Researcher: The target is an HTH hxlR-type domain-containing protein: MLSALEEAGLYVAKWAEQSAGGSLADCPVRGVLDRISDKWSMLLVMTLADGPRRFNQLRREVPDISQKMLTQTLRDLQRDGLVARRVYDTKPPSVEYRLTPMGESIIVPFGHLIEWASENHKRISSARTVFDAA

The starting design is a 70-residue minibinder: SEEILKKYEKVYNELVEKFGEDSAEAKAFKRLFGRLLEKYEAGIEPERYEFLMKMLILFFQLEVDDADNQ

Co-folded model of the target and the binder:
Amino acid sequence: MLSALEEAGLYVAKWAEQSAGGSLADCPVRGVLDRISDKWSMLLVMTLADGPRRFNQLRREVPDISQKMLTQTLRDLQRDGLVARRVYDTKPPSVEYRLTPMGESIIVPFGHLIEWASENHKRISSARTVFDAA
Amino acid sequence: SEEILKKYEKVYNELVEKFGEDSAEAKAFKRLFGRLLEKYEAGIEPERYEFLMKMLILFFQLEVDDADNQ
């Protein structure tokens, strides 16, 4: 039976092999990692985890996001397959955003990562203080 | 549940202190947390909504921590 560390080591080796021959700009794994580190992307994902939202609802629920920034962030999430956009044939037309099944699946991994960051926050801050004082 | 509410209140009060009660940050946090709490109290996917509430608290704690570093 593989331990968690052995399994992680196999995953890292596989990832390194897949990345060796390609451009980092085209790497889907890097693209997803960029999304979870982006404040607006993850706030939108958390908002949509509660259910679908229209564009103006998202503007009201996400702090200080411009219409241009919201539009771009939603487009990036759609491009990565995390969010789906639906247009209703109303007059005027209305647009709704929701998480895809893949978008739903990122919530747990992100939650574990931010939980780790919270648990280590003071140690990180202390390490930074020691480093900066040297 | 009571621990989550205490953590929410602490972060919310810090957001208000640093950004103002009428700030987008304080309003967004209160509004979204309230909706998640409503689902949790109604028994709708309580493990999911408990997790989402914890994530949201941590997310806005980062906003407070960034303000402290300014």
């Amino acid at each position: 039976m593989l331990s968690a560390l052995e399994e992680a080591g196999l995953y890292v080796a596989k990832w390194a092999e897949q990345s060796a021959g390609g451009s980092l700009a085209d790497c889907p794994v890097r693209g997803v990692l960029d999304r979870i580190s982006d404040k607006w992307s993850m706030l939108l994902v958390m908002t949509l985890a509660d259910g679908p939202r229209r564009f103006n609802q998202l503007r009201r629920e996400v702090p200080d996001i411009s219409q241009k920034m919201l539009t771009q962030t939603l487009r990036d999430l759609q491009r990565d397959g995390l969010v789906a956009r639906r247009v209703y044939d109303t007059k005027p037309p209305s647009v709704e955003y929701r998480l895809t099944p893949m978008g739903e699946s990122i919530i747990v991994p992100f939650g574990h990562l931010i939980e780790w960051a919270s648990e280590n926050h003071k140690r990180i801050s202390s390490a930074r203080t020691v480093f900066d004082a040297a | 549940s009571e621990e989550i509410l205490k953590k929410y209140e602490k972060v919310y009060n810090e957001l208000v202190e640093k950004f103002g009660e009428d700030s987008a940050e304080a309003k967004a946090f209160k509004r979204l947390f309230g909706r998640l709490l409503e689902k949790y109290e109604a028994g709708i996917e309580p493990e999911r909504y408990e997790f989402l509430m914890k994530m949201l608290i941590l997310f806005f704690q980062l906003e407070v921590d960034d303000a402290d570093n300014q």

Where do they meet?

Modeller: The binder's second and third helices lie against the target's helical stretches around Lys39 to Asp50 and Glu104 to His121, and against its Arg60 to Asp64 segment. The site has a hydrophobic middle and charged edges. All the complexes here are modelled, and the binding outcomes are predictions from them, not measurements.

Researcher: The first step is Arg48→Tyr, in binder helix 3. The arginine forms a salt bridge with target Glu104 and a hydrogen bond to the Ala49 backbone. If built, would this variant beat the start?

Modeller: Probably not; it is predicted to fall short. Tyrosine only grazes target Ala49, and losing those polar links is the likely cost. The start remains the reference, meaning the best design so far.

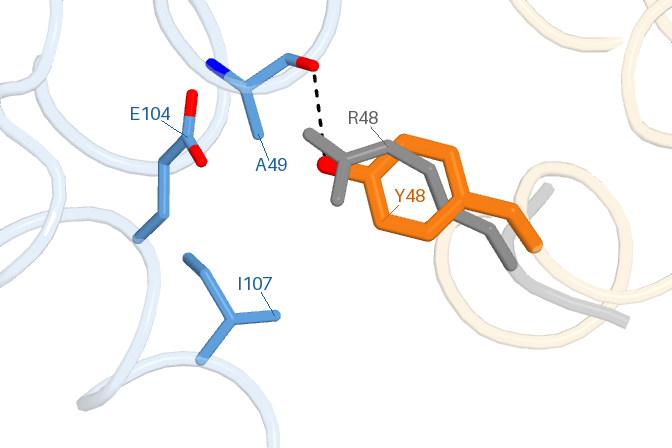
Arg48→Tyr near target Ala49 and Glu104, with the old side chain gray, the new one orange and target residues blue. Only one of the repeated predictions is pictured each time, with dashes for its possible hydrogen bonds; only those that persist from model to model count as bonds in the text.

Researcher: Binder Phe60, in helix 3, rests on target Leu43. Is it fair to say Phe60→Tyr outperforms the reference?

Modeller: Yes, in the prediction, so it is carried forward. The added hydroxyl hydrogen-bonds to target Asp64, which may explain the gain, although contacts also shift elsewhere.

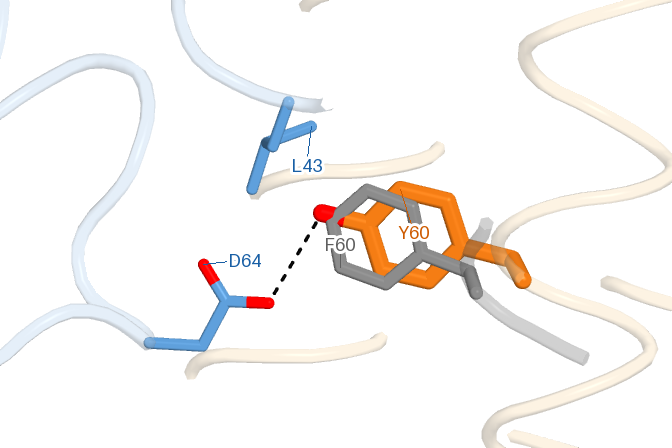
Phe60→Tyr with target Leu43 and Asp64.

Researcher: Met55, in the same helix, sits against target Met46, Phe110 and Gly111. What happens to binding with Met55→Arg?

Modeller: It is expected to drop sharply. The variant has no reliable placement, presumably because this hydrophobic patch cannot accommodate a long, charged side chain.

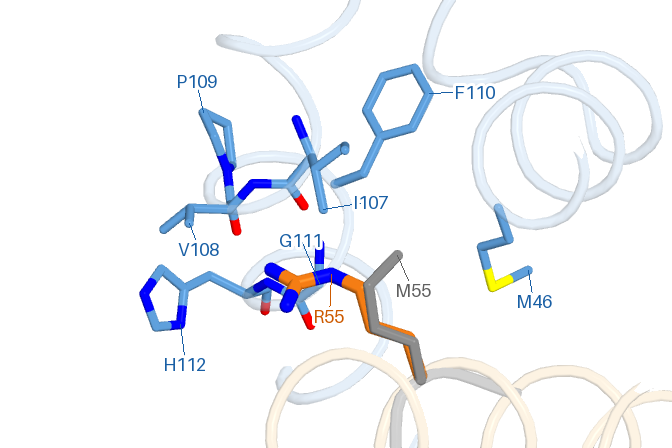
Met55→Arg laid onto the earlier design's pose, with target Met46, Phe110 and Gly111.

Researcher: A turn along, binder Phe59 touches target Lys39, Leu43 and Met46. Would Phe59→Leu beat the reference?

Modeller: Probably not; modelled binding is weaker. Leucine just brushes target Leu43 and Ile114, so it seems too small to replace the ring.

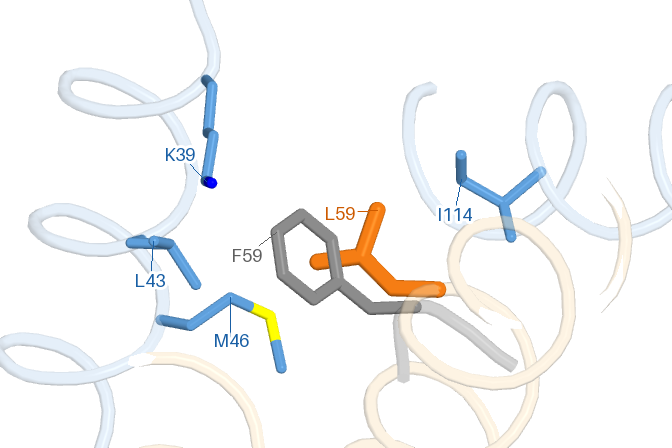
Phe59→Leu with target Lys39, Leu43, Met46 and Ile114.

Researcher: Does Phe59→Lys, replacing that same ring, outperform the reference?

Modeller: No, it is predicted to do far worse. No dependable pose emerges; burying a charge near target Leu43 and Met46 is probably costly.

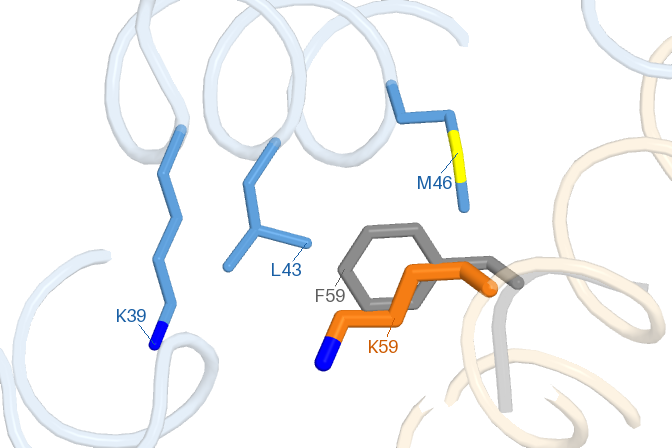
Phe59→Lys with target Lys39, Leu43 and Met46.

Researcher: Back at the methionine on target Met46, Phe110 and Gly111, what does Met55→Ser do?

Modeller: Computed binding goes down. Serine scarcely reaches target Met46 and Gly111, and packing on target Asp50, Ser118 and His121 is lost elsewhere. Together with arginine, this suggests the position needs hydrophobic bulk.

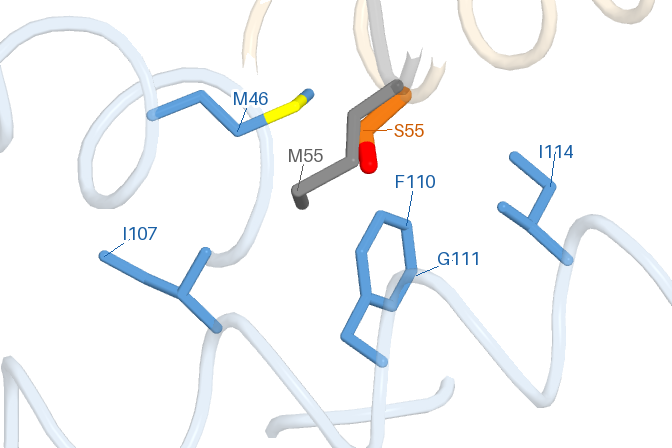
Met55→Ser with target Met46, Phe110 and Gly111.

Researcher: Binder Phe51, earlier in helix 3, covers target Ile107, Val108 and Gly111. Would Phe51→Glu bind better?

Modeller: Probably not; it is predicted to fall far short. Glutamate makes no lasting contact, likely because a carboxylate is poorly suited to that nonpolar surface.

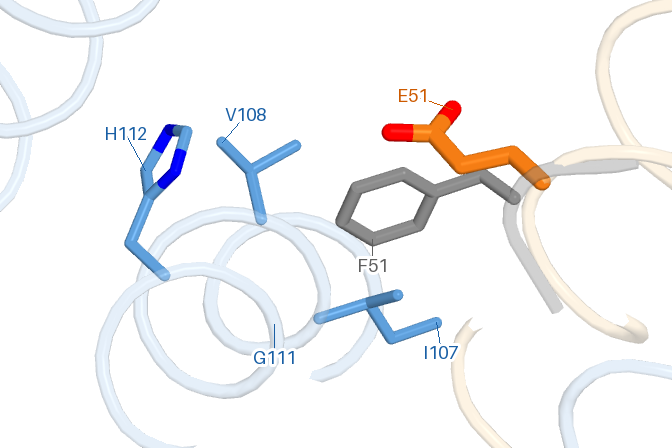
Phe51→Glu with target Ile107, Val108 and Gly111.

Researcher: Leu58, also in helix 3, lies on target Glu115 and Ser118. Does Leu58→Asn outperform the reference?

Modeller: It does in the prediction, and joins Tyr60 in the new reference. Asparagine keeps those neighbours and adds target Ile114, while binder Met55 gains target Ile114 and Tyr60 regains target Leu43. An amide may fit this partly polar edge better.

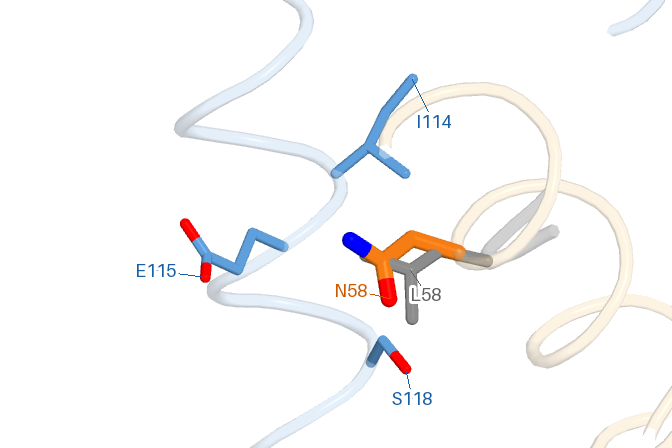
Leu58→Asn with target Ile114, Glu115 and Ser118.

Researcher: In binder helix 2, Arg35 forms a salt bridge with target Glu61 but lies near the target's like-charged Arg53. What happens with Arg35→Gln?

Modeller: Predicted binding falls steeply. Glutamine only skims target Asp50 and Arg53, and binder Leu32 loses target Thr47. The bridge apparently outweighs any repulsion.

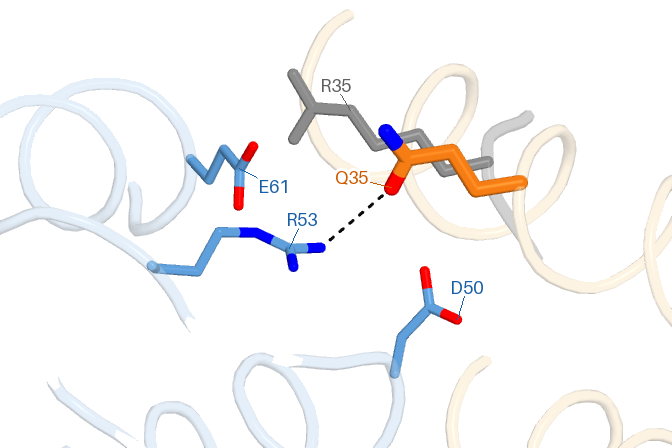
Arg35→Gln with target Asp50, Arg53 and Glu61.

Researcher: Ala28, in that helix, meets the target's loop residue Pro63. If built, would Ala28→Lys beat the reference?

Modeller: Probably not; it is expected to be much weaker. The binder cannot be placed with confidence, perhaps because there is no room for lysine.

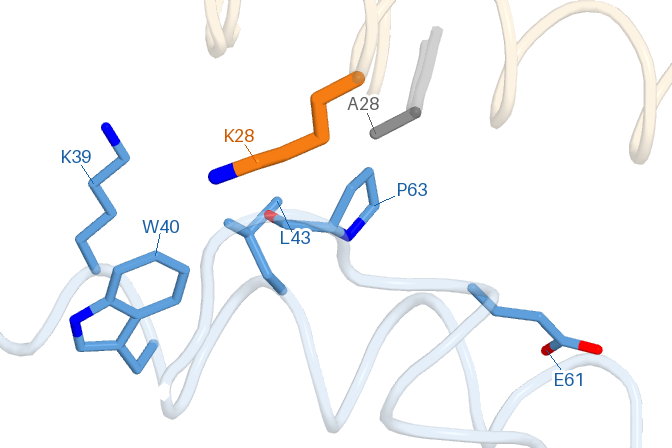
Ala28→Lys with target Trp40, Leu43 and Pro63.

Researcher: Binder Leu52, in helix 3, contacts target Ala49. Is Leu52→Gly an improvement?

Modeller: No, it underperforms badly in the prediction and has no trustworthy pose. Glycine removes the packing side chain and may also loosen the helix.

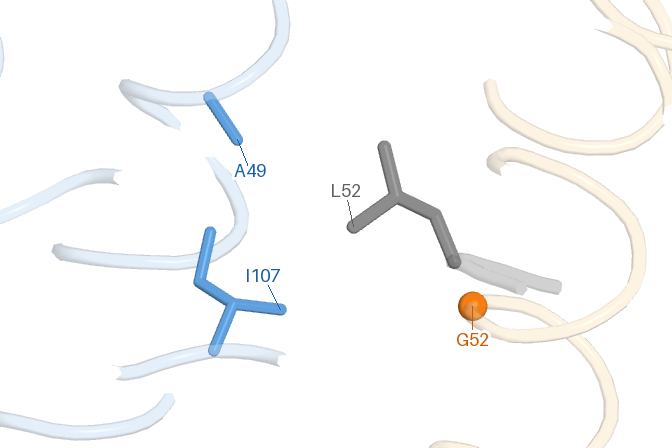
Leu52→Gly with target Ala49 and Ile107.

Researcher: Binder Asn58 now touches target Ile114, Glu115 and Ser118. What does Asn58→Thr do to binding?

Modeller: It is predicted to go down a long way. Threonine retains only target Ile114. Polarity alone seems insufficient; asparagine's reach and shape may matter, since threonine is shorter and branches next to the backbone.

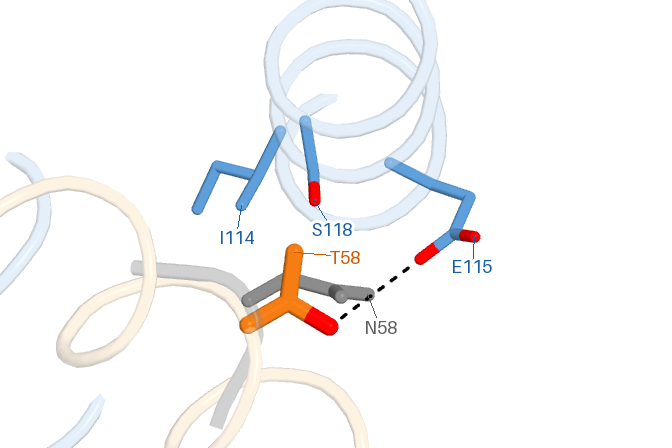
Asn58→Thr with target Ile114, Glu115 and Ser118.

Researcher: Leu32, in binder helix 2, leans on target Thr47. Would Leu32→Phe beat the reference?

Modeller: Most likely, yes; modelled binding improves, and the mutation is kept. The ring holds target Thr47 and also reaches Met46, plausibly extending the hydrophobic interface.

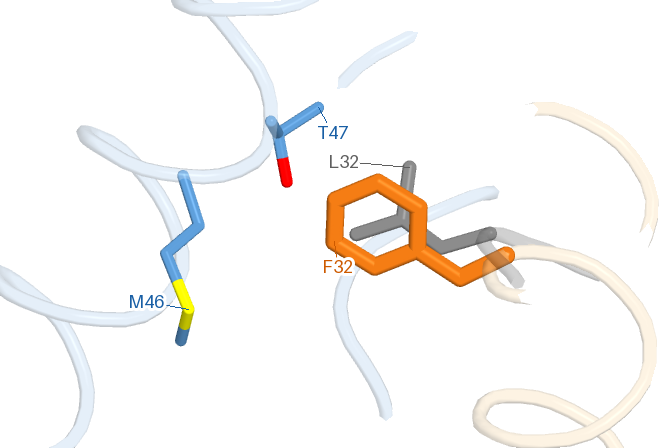
Leu32→Phe with target Met46 and Thr47.

Researcher: Asp65, late in binder helix 3, sits against target His121. Does Asp65→Tyr outperform this reference?

Modeller: No, predicted performance is on par, so aspartate stays. Tyrosine also rests on target His121, while binder Leu62 loses that residue and binder Asn69 loses its hydrogen bond to target Ser125. This edge appears fairly tolerant.

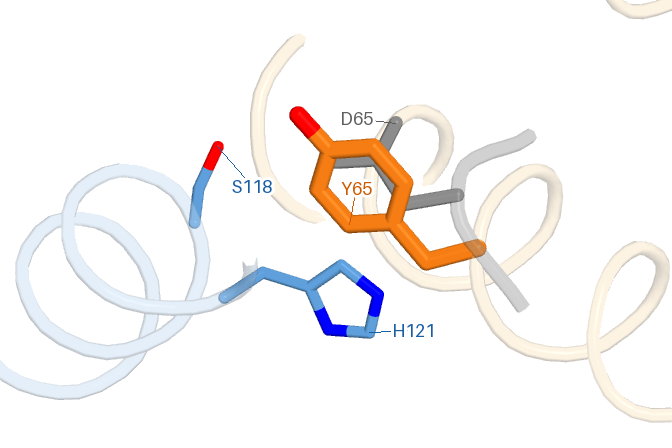
Asp65→Tyr with target Ser118 and His121.

Researcher: Binder Arg31, in helix 2, only grazes target Arg60. What happens with Arg31→Tyr?

Modeller: Computed binding drops sharply, with no reliable pose. The arginine's slight contact does not explain so large a loss.

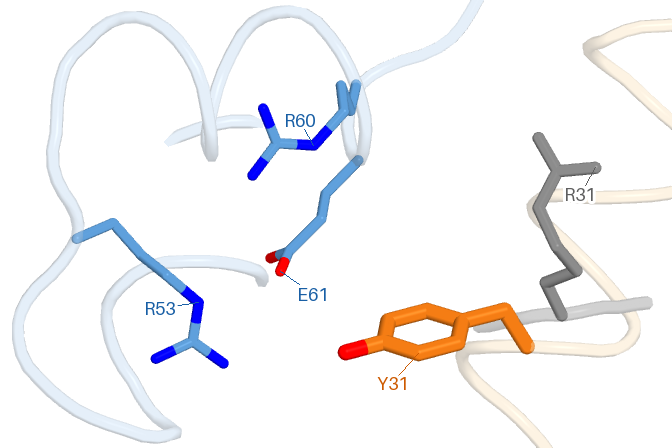
Arg31→Tyr with target Arg53, Arg60 and Glu61.

Researcher: Tyr49, in binder helix 3, lies against target Asp50 and hydrogen-bonds to it. Would Tyr49→Phe bind better?

Modeller: Probably not; it is predicted to be far weaker. Phenylalanine keeps no stable contact, and binder Lys39 trades its salt bridge with target Asp50 for packing and a backbone hydrogen bond. The hydroxyl probably anchors this polar cluster.

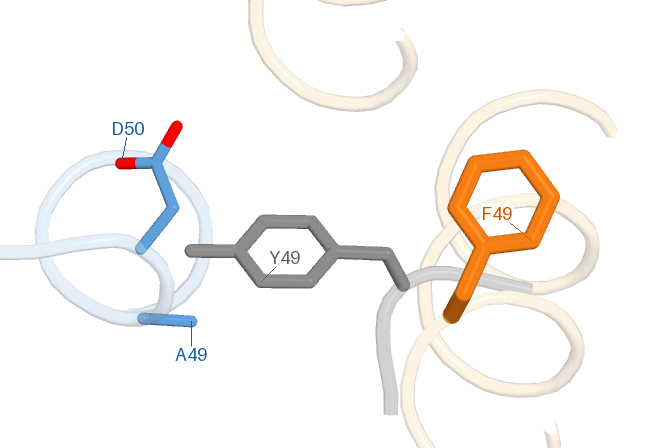
Tyr49→Phe with target Ala49 and Asp50.

Researcher: Returning to the ring on target Ile107, Val108 and Gly111, does Phe51→Val outperform the reference?

Modeller: No, it is expected to underperform. Valine makes only glancing contact with target Ile107. Alongside glutamate, that suggests both size and hydrophobicity count here.

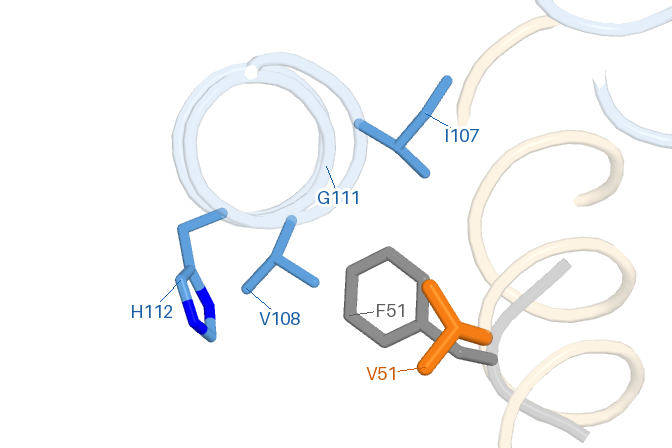
Phe51→Val with target Ile107, Val108 and Gly111.

Researcher: Which design comes out best overall?

Modeller: The one carrying Leu32→Phe, Leu58→Asn and Phe60→Tyr: SEEILKKYEKVYNELVEKFGEDSAEAKAFKRFFGRLLEKYEAGIEPERYEFLMKMLINFYQLEVDDADNQ

It is predicted to bind far better than the start, with a confidently modelled interface.

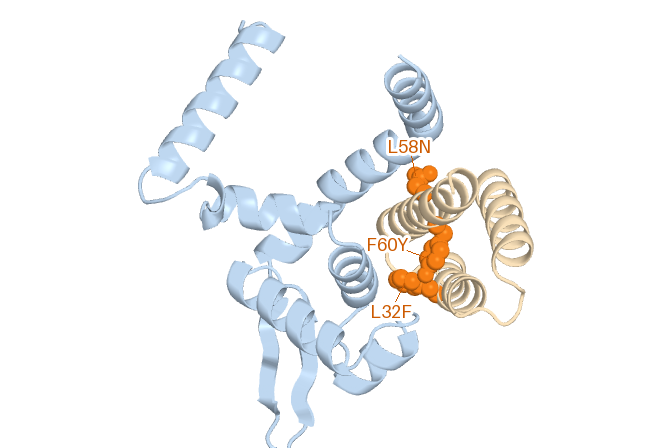
The final complex, with the target pale blue, the binder pale orange and side chains that differ from the start as orange spheres.

Researcher: What does this target want from a binder?

Modeller: The predictions favor large hydrophobic side chains in the middle: binder Phe51 on target Ile107 and Val108, Met55 and Phe59 around target Met46 and Ile114, and Phe32 on target Met46 and Thr47. Binder Leu52 supplies packing on target Ala49, and small Ala28 suits target Pro63.

Around that core, they favor specific polar partners: binder Arg35 for target Glu61, Arg48 for target Glu104, Tyr49 for target Asp50, and Asn58 beside target Glu115 and Ser118. Tyrosine is preferred at binder position 60, though in the final model it rests on target Leu43 without the Asp64 hydrogen bond.

They argue against charging or shrinking the core, putting lysine at binder position 28 or threonine at 58, and removing the arginine salt bridges or the Tyr49 hydroxyl. Binder Arg31 also looks worth keeping, despite how little it touches.